Sequence variants of a minibinder against a Corynebacterium DUF2218 protein

The target was a DUF2218 domain-containing protein from Corynebacterium, possibly represented here by a single domain. Its modelled binding site lay across several strands and adjoining loops, mixing acidic side chains with aromatic and aliphatic patches. All structures and binding effects were computed and would need to be confirmed by experiment.

Target sequence: MGRLPAMTKSIAHVSTERPGRYGKQLASHFSAKIEAWWDADSETGHCVFDREGARGTLDLAVDPGALVLDIDAAEEDLDGLENVVARHLVGFGKKDGLKVAFVRVDGSAGLSFAPEDLPAKRG

Starting minibinder, 88 residues: DLFRRGKSLYRRYLGRLSKEQKKRFRREFRLYRRYLFRLALARAGLPAEGASEESEEEVREYQSPEFQREFERDMRILERLEREALAA

Here is the predicted structure of the unmutated complex.
Amino acid sequence: MGRLPAMTKSIAHVSTERPGRYGKQLASHFSAKIEAWWDADSETGHCVFDREGARGTLDLAVDPGALVLDIDAAEEDLDGLENVVARHLVGFGKKDGLKVAFVRVDGSAGLSFAPEDLPAKRG
Amino acid sequence: DLFRRGKSLYRRYLGRLSKEQKKRFRREFRLYRRYLFRLALARAGLPAEGASEESEEEVREYQSPEFQREFERDMRILERLEREALAA
Repeated sequence: MGRLPAMTKSIAHVSTERPGRYGKQLASHFSAKIEAWWDADSETGHCVFDREGARGTLDLAVDPGALVLDIDAAEEDLDGLENVVARHLVGFGKKDGLKVAFVRVDGSAGLSFAPEDLPAKRG
Repeated sequence: DLFRRGKSLYRRYLGRLSKEQKKRFRREFRLYRRYLFRLALARAGLPAEGASEESEEEVREYQSPEFQREFERDMRILERLEREALAA
């Protein structure tokens, strides 16, 4: 019984012409609330989430034409983390039509999130 | 998993690495990440993304014994930094 929770990964490659800009923006936004940083030299970032239902880490990296989202969490936290990360990034990139589709490393489907999934603004 | 542990140490000691060391680790972690993504797609029954010649070469490089040994050597840098930090 005293074993650590099983950790797994969920990965998304978000197509964009501005992956470094969005990576920095995402890490900067989270840094107001949690441990998060962006390193311009390596074009990588890291966020530590410590809330119930969404505990784990997000690594950010830049590939050609894509921002890579790399979540590491226990199975029970994947849904929450995928949602928090995707919702914020798609919201930031609404004008660019950013879409996020996570694939979990066990091959099961992760969250798909697109601009139409954002809450409607009614004012 | 050596790469998972390597990423954890890298994040902790990033500020003590030279620019050249950071570039090596960035490339090593990119190869790891691409391999995992390809594996996840295959397990999901999805077509391989990035079937470019360069992308395929990177997957082969990740799996090569030469690359694995290179990463093991680079890991010793991070492990040394950890020991020094714990001894202080």

The binder's first helix faced target Trp37, His46, Asp59, Asp70 and Asp72, while its second ran past target Asp63 towards Ile11, Val103 and Val105. Each trial was built on and compared with the parent sequence, meaning the best design up to that point.

Trial 1 combined p.Arg33Val and p.Ala40Trp in the second helix and was predicted to diminish binding greatly. Binder Arg33 had formed a salt bridge with target Asp63 and leaned on Val68, while binder Ala40 had touched target Val105. The variant could not be placed reliably, so lost charge and added bulk were both possible causes.

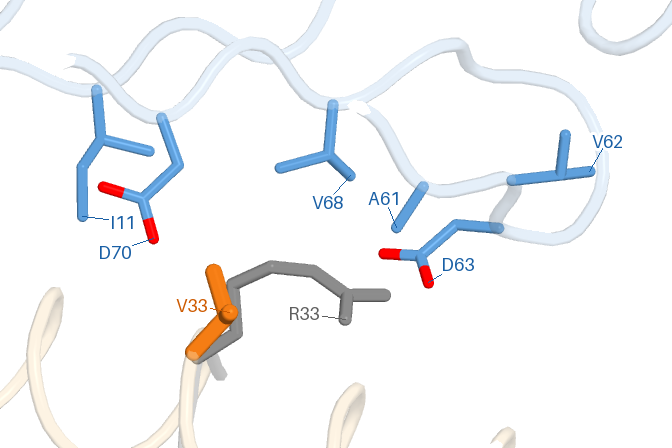
The p.Arg33Val substitution, with the old side chain in gray, the new one in orange and target residues, including Asp63 and Val68, in blue. Throughout, dashed lines are the polar contacts of just the one model drawn; the text goes by what most predictions agree on, which may be fewer bonds.

In trial 2, p.Lys7Arg with p.Tyr32Ala was predicted to diminish binding. Binder Lys7, in the first helix, had paired with target Asp59 and Asp70, and binder Tyr32, in the second, had rested against target Lys9. Arginine retained the charge in a different shape and alanine removed a ring, but no dependable complex emerged to show what either did.

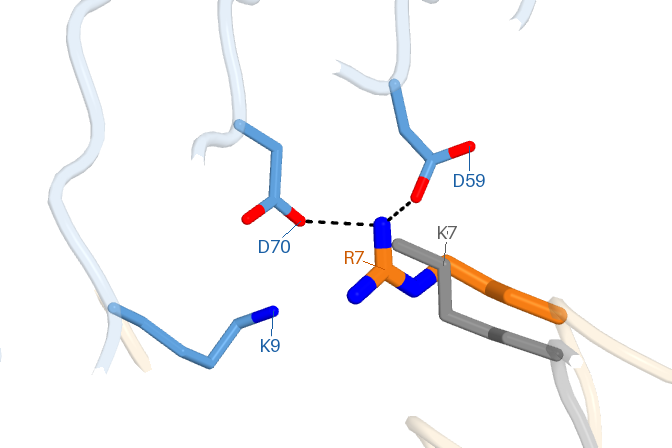
The p.Lys7Arg substitution beside target Lys9, Asp59 and Asp70.

Trial 3 introduced p.Arg4Lys and p.Lys22Gln, which together diminished predicted binding. Salt bridges had linked binder Arg4 to target Asp72, and binder Lys22 to target Asp39 and Asp41. A shorter cation and a neutral amide may have weakened these pairings, although the variant's position on the target was uncertain.

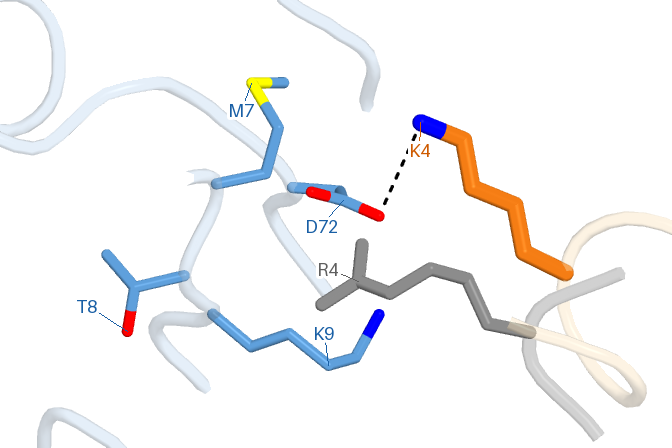
The p.Arg4Lys substitution with target Met7, Lys9 and Asp72.

Trial 4 made the single substitution p.Ala40Leu, which was predicted to boost binding. Where alanine had reached only target Val105, leucine also met Ile11 and Val103, plausibly covering more of this hydrophobic patch. Elsewhere, binder Arg30 gained contact with target Pro64, and binder Leu14 left target Trp37 and Asp39. This variant became the parent sequence.

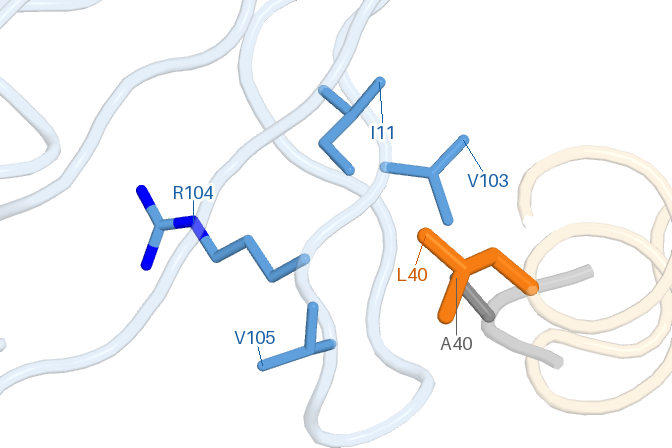
The p.Ala40Leu substitution among target Ile11, Val103 and Val105.

Trial 5 paired p.Arg11Tyr with p.Phe37Tyr and was predicted to diminish binding. In the first helix, binder Tyr11 lay against target Trp37, His46 and Asp59 but lacked arginine's salt bridge to Asp59. In the second, binder Tyr37 kept phenylalanine's contacts with target Ile11 and His13 while losing Ala12 and Val103. Either substitution could have been responsible.

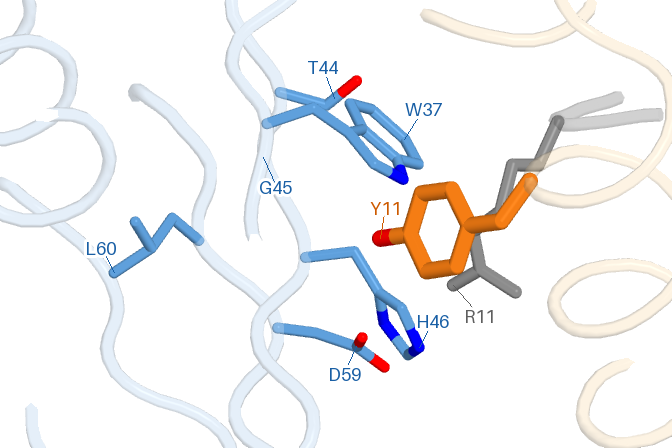
The p.Arg11Tyr substitution near target Trp37, His46 and Asp59.

When trial 6 combined p.Arg11Tyr with p.Tyr32Trp, predicted binding diminished sharply. Binder Tyr11 touched target Trp37 and Asp59, again without the salt bridge. Neither tyrosine nor tryptophan at binder position 32 engaged the target consistently, so the contacts did not explain the size of the decline.

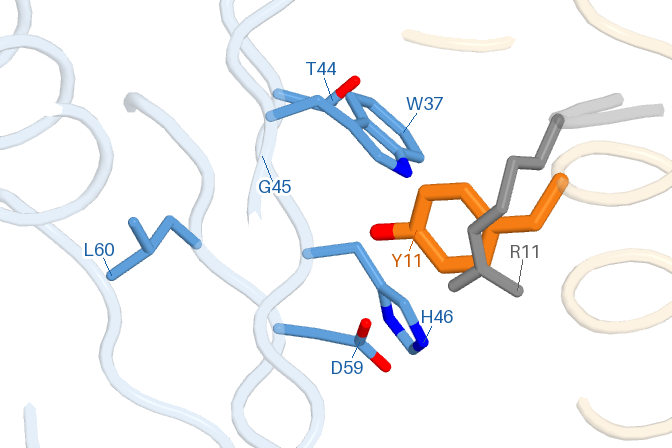
The p.Arg11Tyr substitution with target Trp37, Thr44, His46 and Asp59.

Trial 7, comprising p.Arg34Phe and p.Leu41Tyr, was predicted to diminish binding severely. Binder Arg34 and Leu41, both in the second helix, had only grazed target Pro64 and Val103, respectively. Aromatic rings may have fitted poorly beside these loops, but the variant gave no trustworthy arrangement in which to check this.

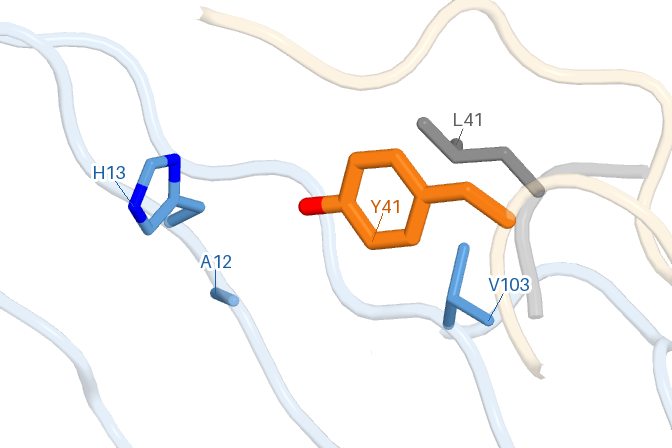
The p.Leu41Tyr substitution beside target Ala12, His13 and Val103.

In trial 8, p.Arg11Tyr and p.Leu40Ala were predicted to boost binding greatly. Binder Tyr11 settled against target Trp37, His46 and Asp59, replacing the salt bridge to Asp59 with a hydrogen bond, while binder Ala40 retained only the contact with target Val105. Restoring alanine left Tyr11 as the sole difference from the starting design, which isolated it as the source of the gain over that design.

Tyrosine plausibly suited this spot by offering a ring to the aromatic residues and a hydroxyl to the acid. Its hydrogen bond had been absent in trials 5 and 6, where Leu40 and another substitution were present, suggesting that its benefit depended on the surrounding sequence. The variant carrying Tyr11 and Ala40 became the parent sequence.

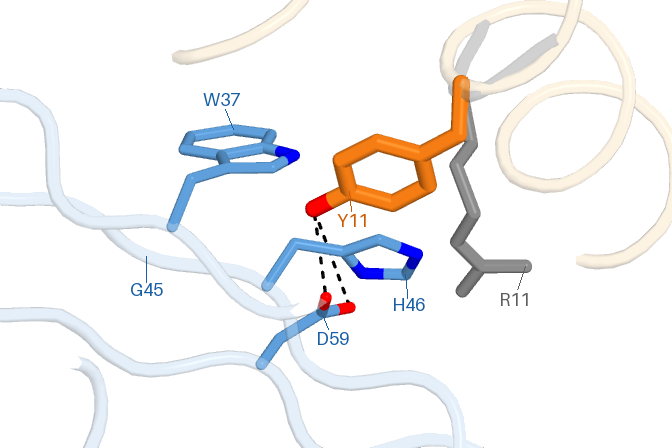
The p.Arg11Tyr substitution with target Trp37, His46 and Asp59, the old binder superimposed on the new pose.

Trial 9 tested p.Lys7Leu with p.Tyr11Arg, a combination predicted to diminish binding. Binder Lys7 had formed salt bridges with target Asp59, Asp70 and Asp72, whereas leucine only brushed this acidic region. Binder Arg11 paired with target Asp59 and hydrogen-bonded to His46, which apparently did not make up for losing both the lysine and the tyrosine.

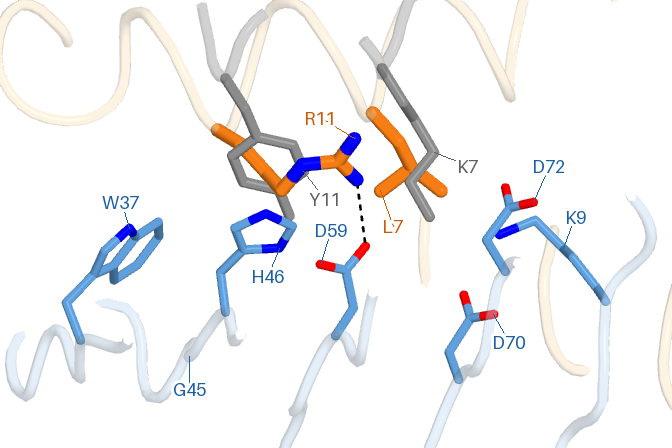
The p.Tyr11Arg and p.Lys7Leu substitutions with target Trp37, His46, Asp59, Asp70 and Asp72.

With p.Leu36Ile and p.Leu41Gly in trial 10, predicted binding was greatly diminished. The side chain at binder position 36 shifted from target Lys9 to Val105, and glycine gave up a light contact with target Val103. Binder Tyr11 also lost its hydrogen bond. Glycine and beta-branched isoleucine favor helices less than leucine does, so a less stable second helix may have contributed.

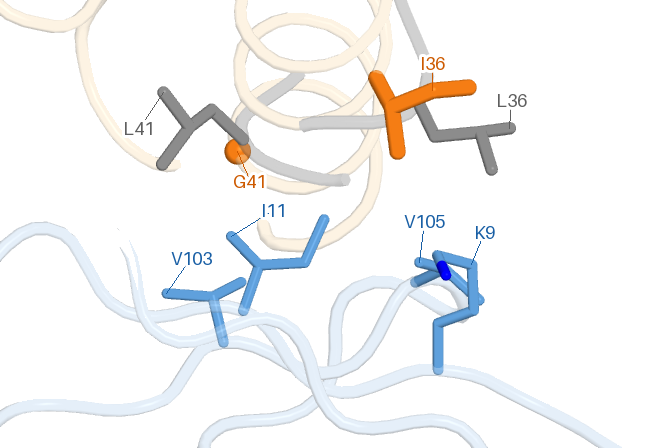
The p.Leu36Ile and p.Leu41Gly substitutions near target Lys9, Ile11, Val103 and Val105.

Trial 11 introduced p.Arg4Asn and p.Lys7His and was predicted to diminish binding steeply. Binder Asn4 hydrogen-bonded to target Lys9, and binder His7 to target Asp59, but the salt bridges from these positions to target Asp59, Asp70 and Asp72 disappeared. Largely neutral polar groups seemed poor replacements for cations facing this cluster of acids.

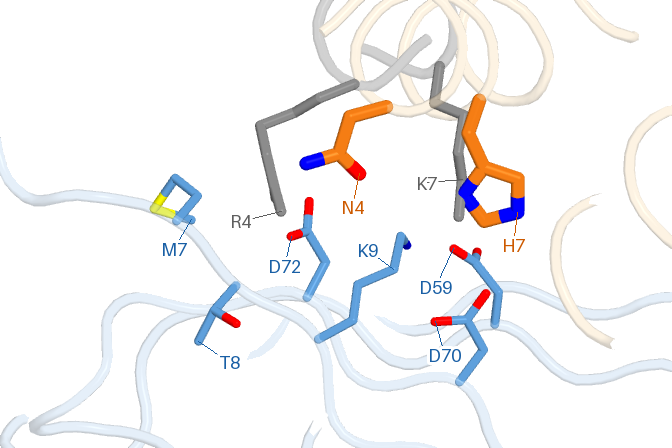
The p.Lys7His and p.Arg4Asn substitutions with target Lys9, Asp59, Asp70 and Asp72.

The substitutions of trial 12, p.Arg4Ser and p.Leu36Asp, were predicted to diminish binding greatly. Binder Arg4 had contacted target Met7 and Asp72, and binder Leu36 had lain against target Lys9. The variant's placement was unresolved. Serine removed reach and charge, and aspartate put a carboxylate near hydrophobic target residues, either of which could have been costly.

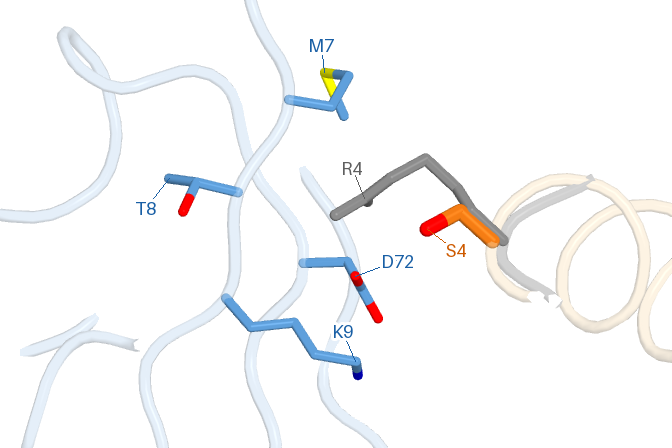
The p.Arg4Ser substitution with target Met7, Lys9 and Asp72, the variant superimposed on the earlier design's pose.

Trial 13 joined p.Tyr11Arg to p.Gly50Ala, and predicted binding diminished sharply. Binder Arg11 kept contact with target Trp37 and His46 and exchanged the hydrogen bond to Asp59 for a salt bridge. Binder position 50, in a loop, had no persistent target partner before or after. The result fitted a preference for Tyr11, although an effect of alanine on the loop could not be excluded.

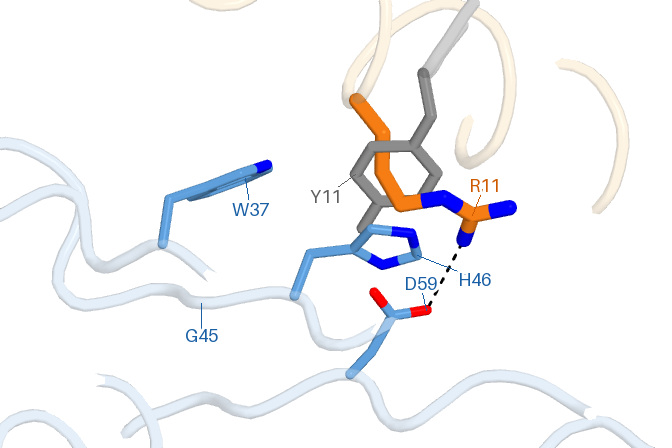
The p.Tyr11Arg substitution beside target Trp37, His46 and Asp59.

In trial 14, p.Arg4Lys alone was predicted to diminish binding greatly. Lysine preserved the salt bridge to target Asp72 but lost arginine's contact with Met7, and binder Tyr32 and Arg33 parted from target Lys9 and Asp70, respectively. Positive charge thus appeared insufficient at binder position 4. Arginine's longer reach and flat guanidinium group may have mattered, in keeping with trials 3, 11 and 12.

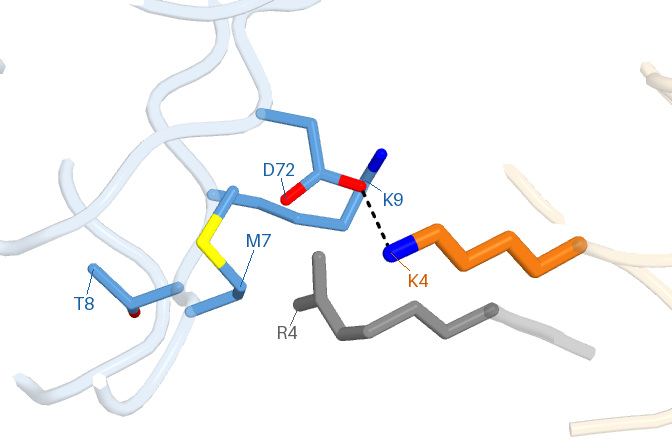
The p.Arg4Lys substitution near target Met7, Thr8, Lys9 and Asp72.

Trial 15 tested p.Arg33Tyr, which severely diminished predicted binding. The ring kept arginine's contacts with target Val68 and Asp70 and added Ala61, but the salt bridge to Asp63 was lost. Charge pairing therefore seemed more valuable here than additional nonpolar contact, unlike at binder position 11.

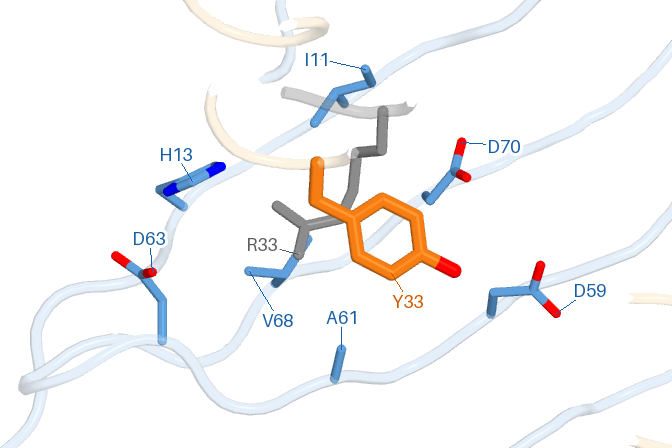
The p.Arg33Tyr substitution among target Ala61, Asp63, Val68 and Asp70.

In trial 16, p.Leu36Phe left predicted binding essentially unchanged. Phenylalanine maintained contact with target Lys9 and extended to Val105. Binder Tyr11 traded its hydrogen bond to target Asp59 for others with Trp37 and Thr44, and binder Lys7 lost its salt bridge to target Asp70. Gains and losses may have balanced, and the parent sequence was retained.

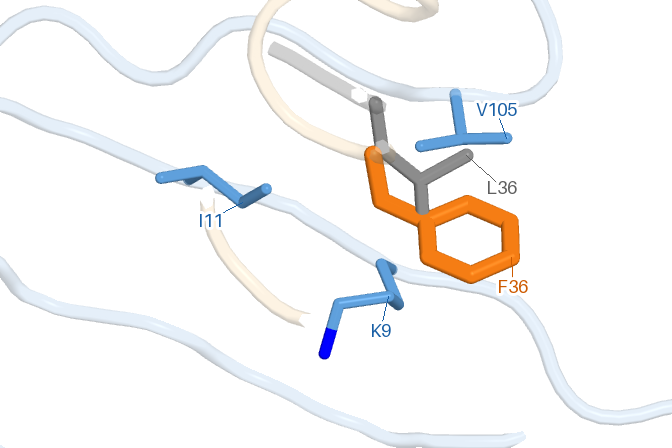
The p.Leu36Phe substitution with target Lys9, Ile11 and Val105.

Trial 17 combined p.Tyr11Gln and p.Arg33Asn and was predicted to diminish binding greatly. The amides replaced both the ring that had rested on target Trp37 and His46 and the cation that had paired with target Asp63. With no reliable model of the complex, weaker anchoring of both helices remained only a likely explanation.

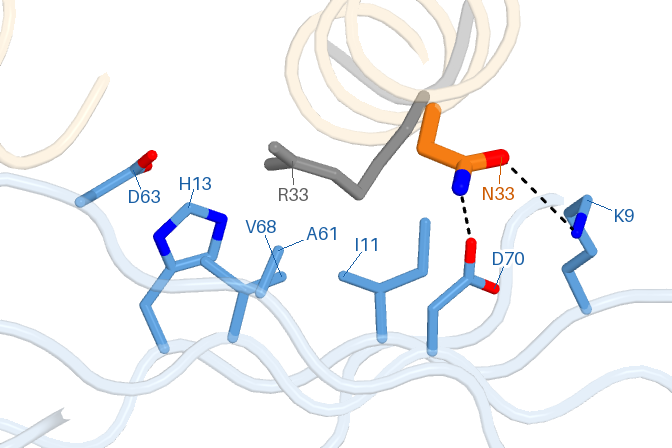
The p.Arg33Asn substitution near target Asp63, Val68 and Asp70.

Together, p.Leu36Phe and p.Ala44Val in trial 18 were predicted to diminish binding sharply. Binder Phe36 again touched target Lys9 and Val105, and binder Val44 met target Gly107 as alanine had. Because p.Leu36Phe alone had been neutral, the comparison implicated valine, at least alongside Phe36. The contacts showed no cause, although a branched side chain might have fitted the helix or the facing target loop poorly.

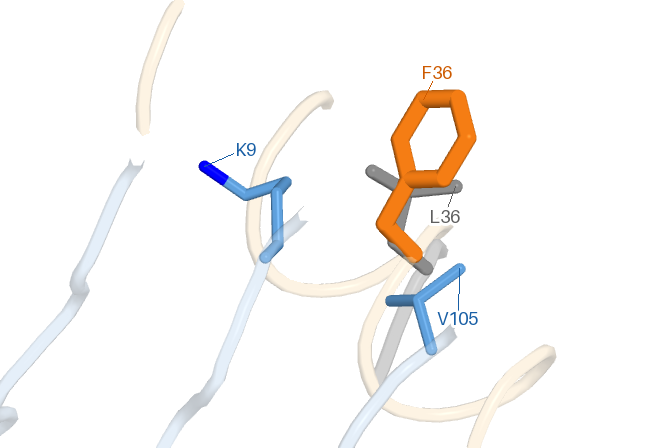
The p.Leu36Phe substitution beside target Lys9 and Val105.

Trial 19 introduced p.Phe37Tyr and p.Glu58Asp, which were predicted to boost binding. Binder Tyr37 kept phenylalanine's contacts with target Ile11, His13 and Val103, the last of which it had lost in trial 5. Binder position 58, in the third helix, made no lasting target contact in either form. Binder Leu36 and Ala40 newly reached target Val105 and Val103, respectively, while binder Arg43 and Ala44 ceased to rest on target Asp106 and Gly107. The second helix may have seated better on the hydrophobic patch, but neither substitution could be credited alone, and both were kept.

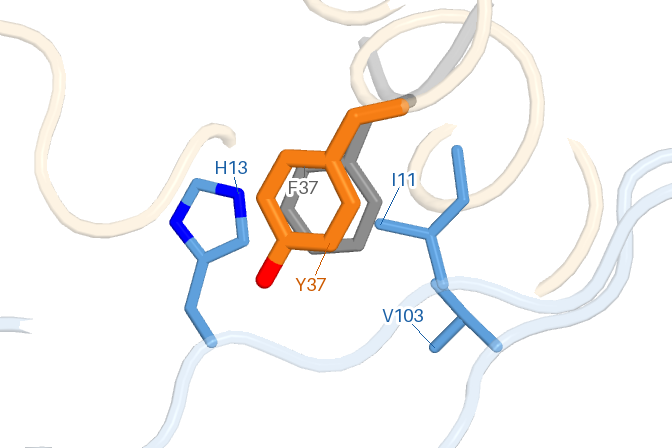
The p.Phe37Tyr substitution with target Ile11, His13 and Val103.

The trial 19 variant was the best overall. It differed from the starting design by p.Arg11Tyr, p.Phe37Tyr and p.Glu58Asp, was predicted to bind far better, and had a confidently modelled interface.

Final sequence: DLFRRGKSLYYRYLGRLSKEQKKRFRREFRLYRRYLYRLALARAGLPAEGASEESEEDVREYQSPEFQREFERDMRILERLEREALAA

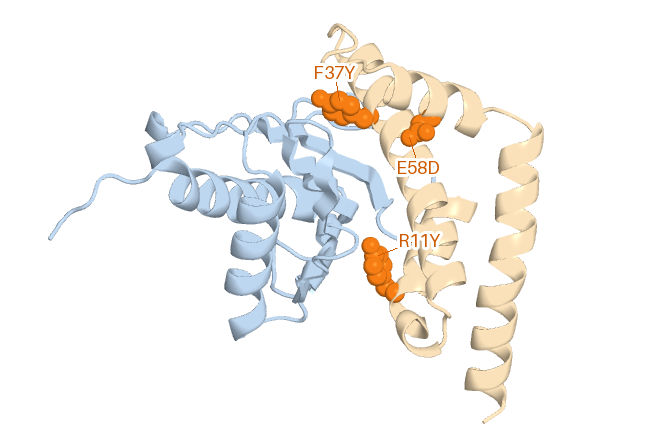
The final complex, with the target in pale blue, the binder in pale orange and side chains that differ from the start as orange spheres.

Overall, the predictions favored a binder that met the target's acids with cations and its aromatic and aliphatic patches with well-fitted rings and nonpolar groups. On the first helix, this meant arginine at position 4 for target Met7 and Asp72, and tyrosine at position 11 for target Trp37, His46 and Asp59. Lysine at position 7 also appeared useful opposite target Asp59 and Asp70, although it was never changed alone. On the second helix, the predictions favored arginine at position 33 for target Asp63, leucine or phenylalanine at 36, and an aromatic ring at 37 over target Ile11, His13 and Val103. At binder position 40, leucine helped alongside Arg11, but the best designs paired alanine with Tyr11.

The predictions argued against replacing binder Arg4, even with lysine, removing the charge at position 33, or placing valine at 44. Less directly, paired substitutions warned against a neutral residue at binder position 7, an acid at 36, glycine at 41, and large aromatic side chains at 34, 40 or 41.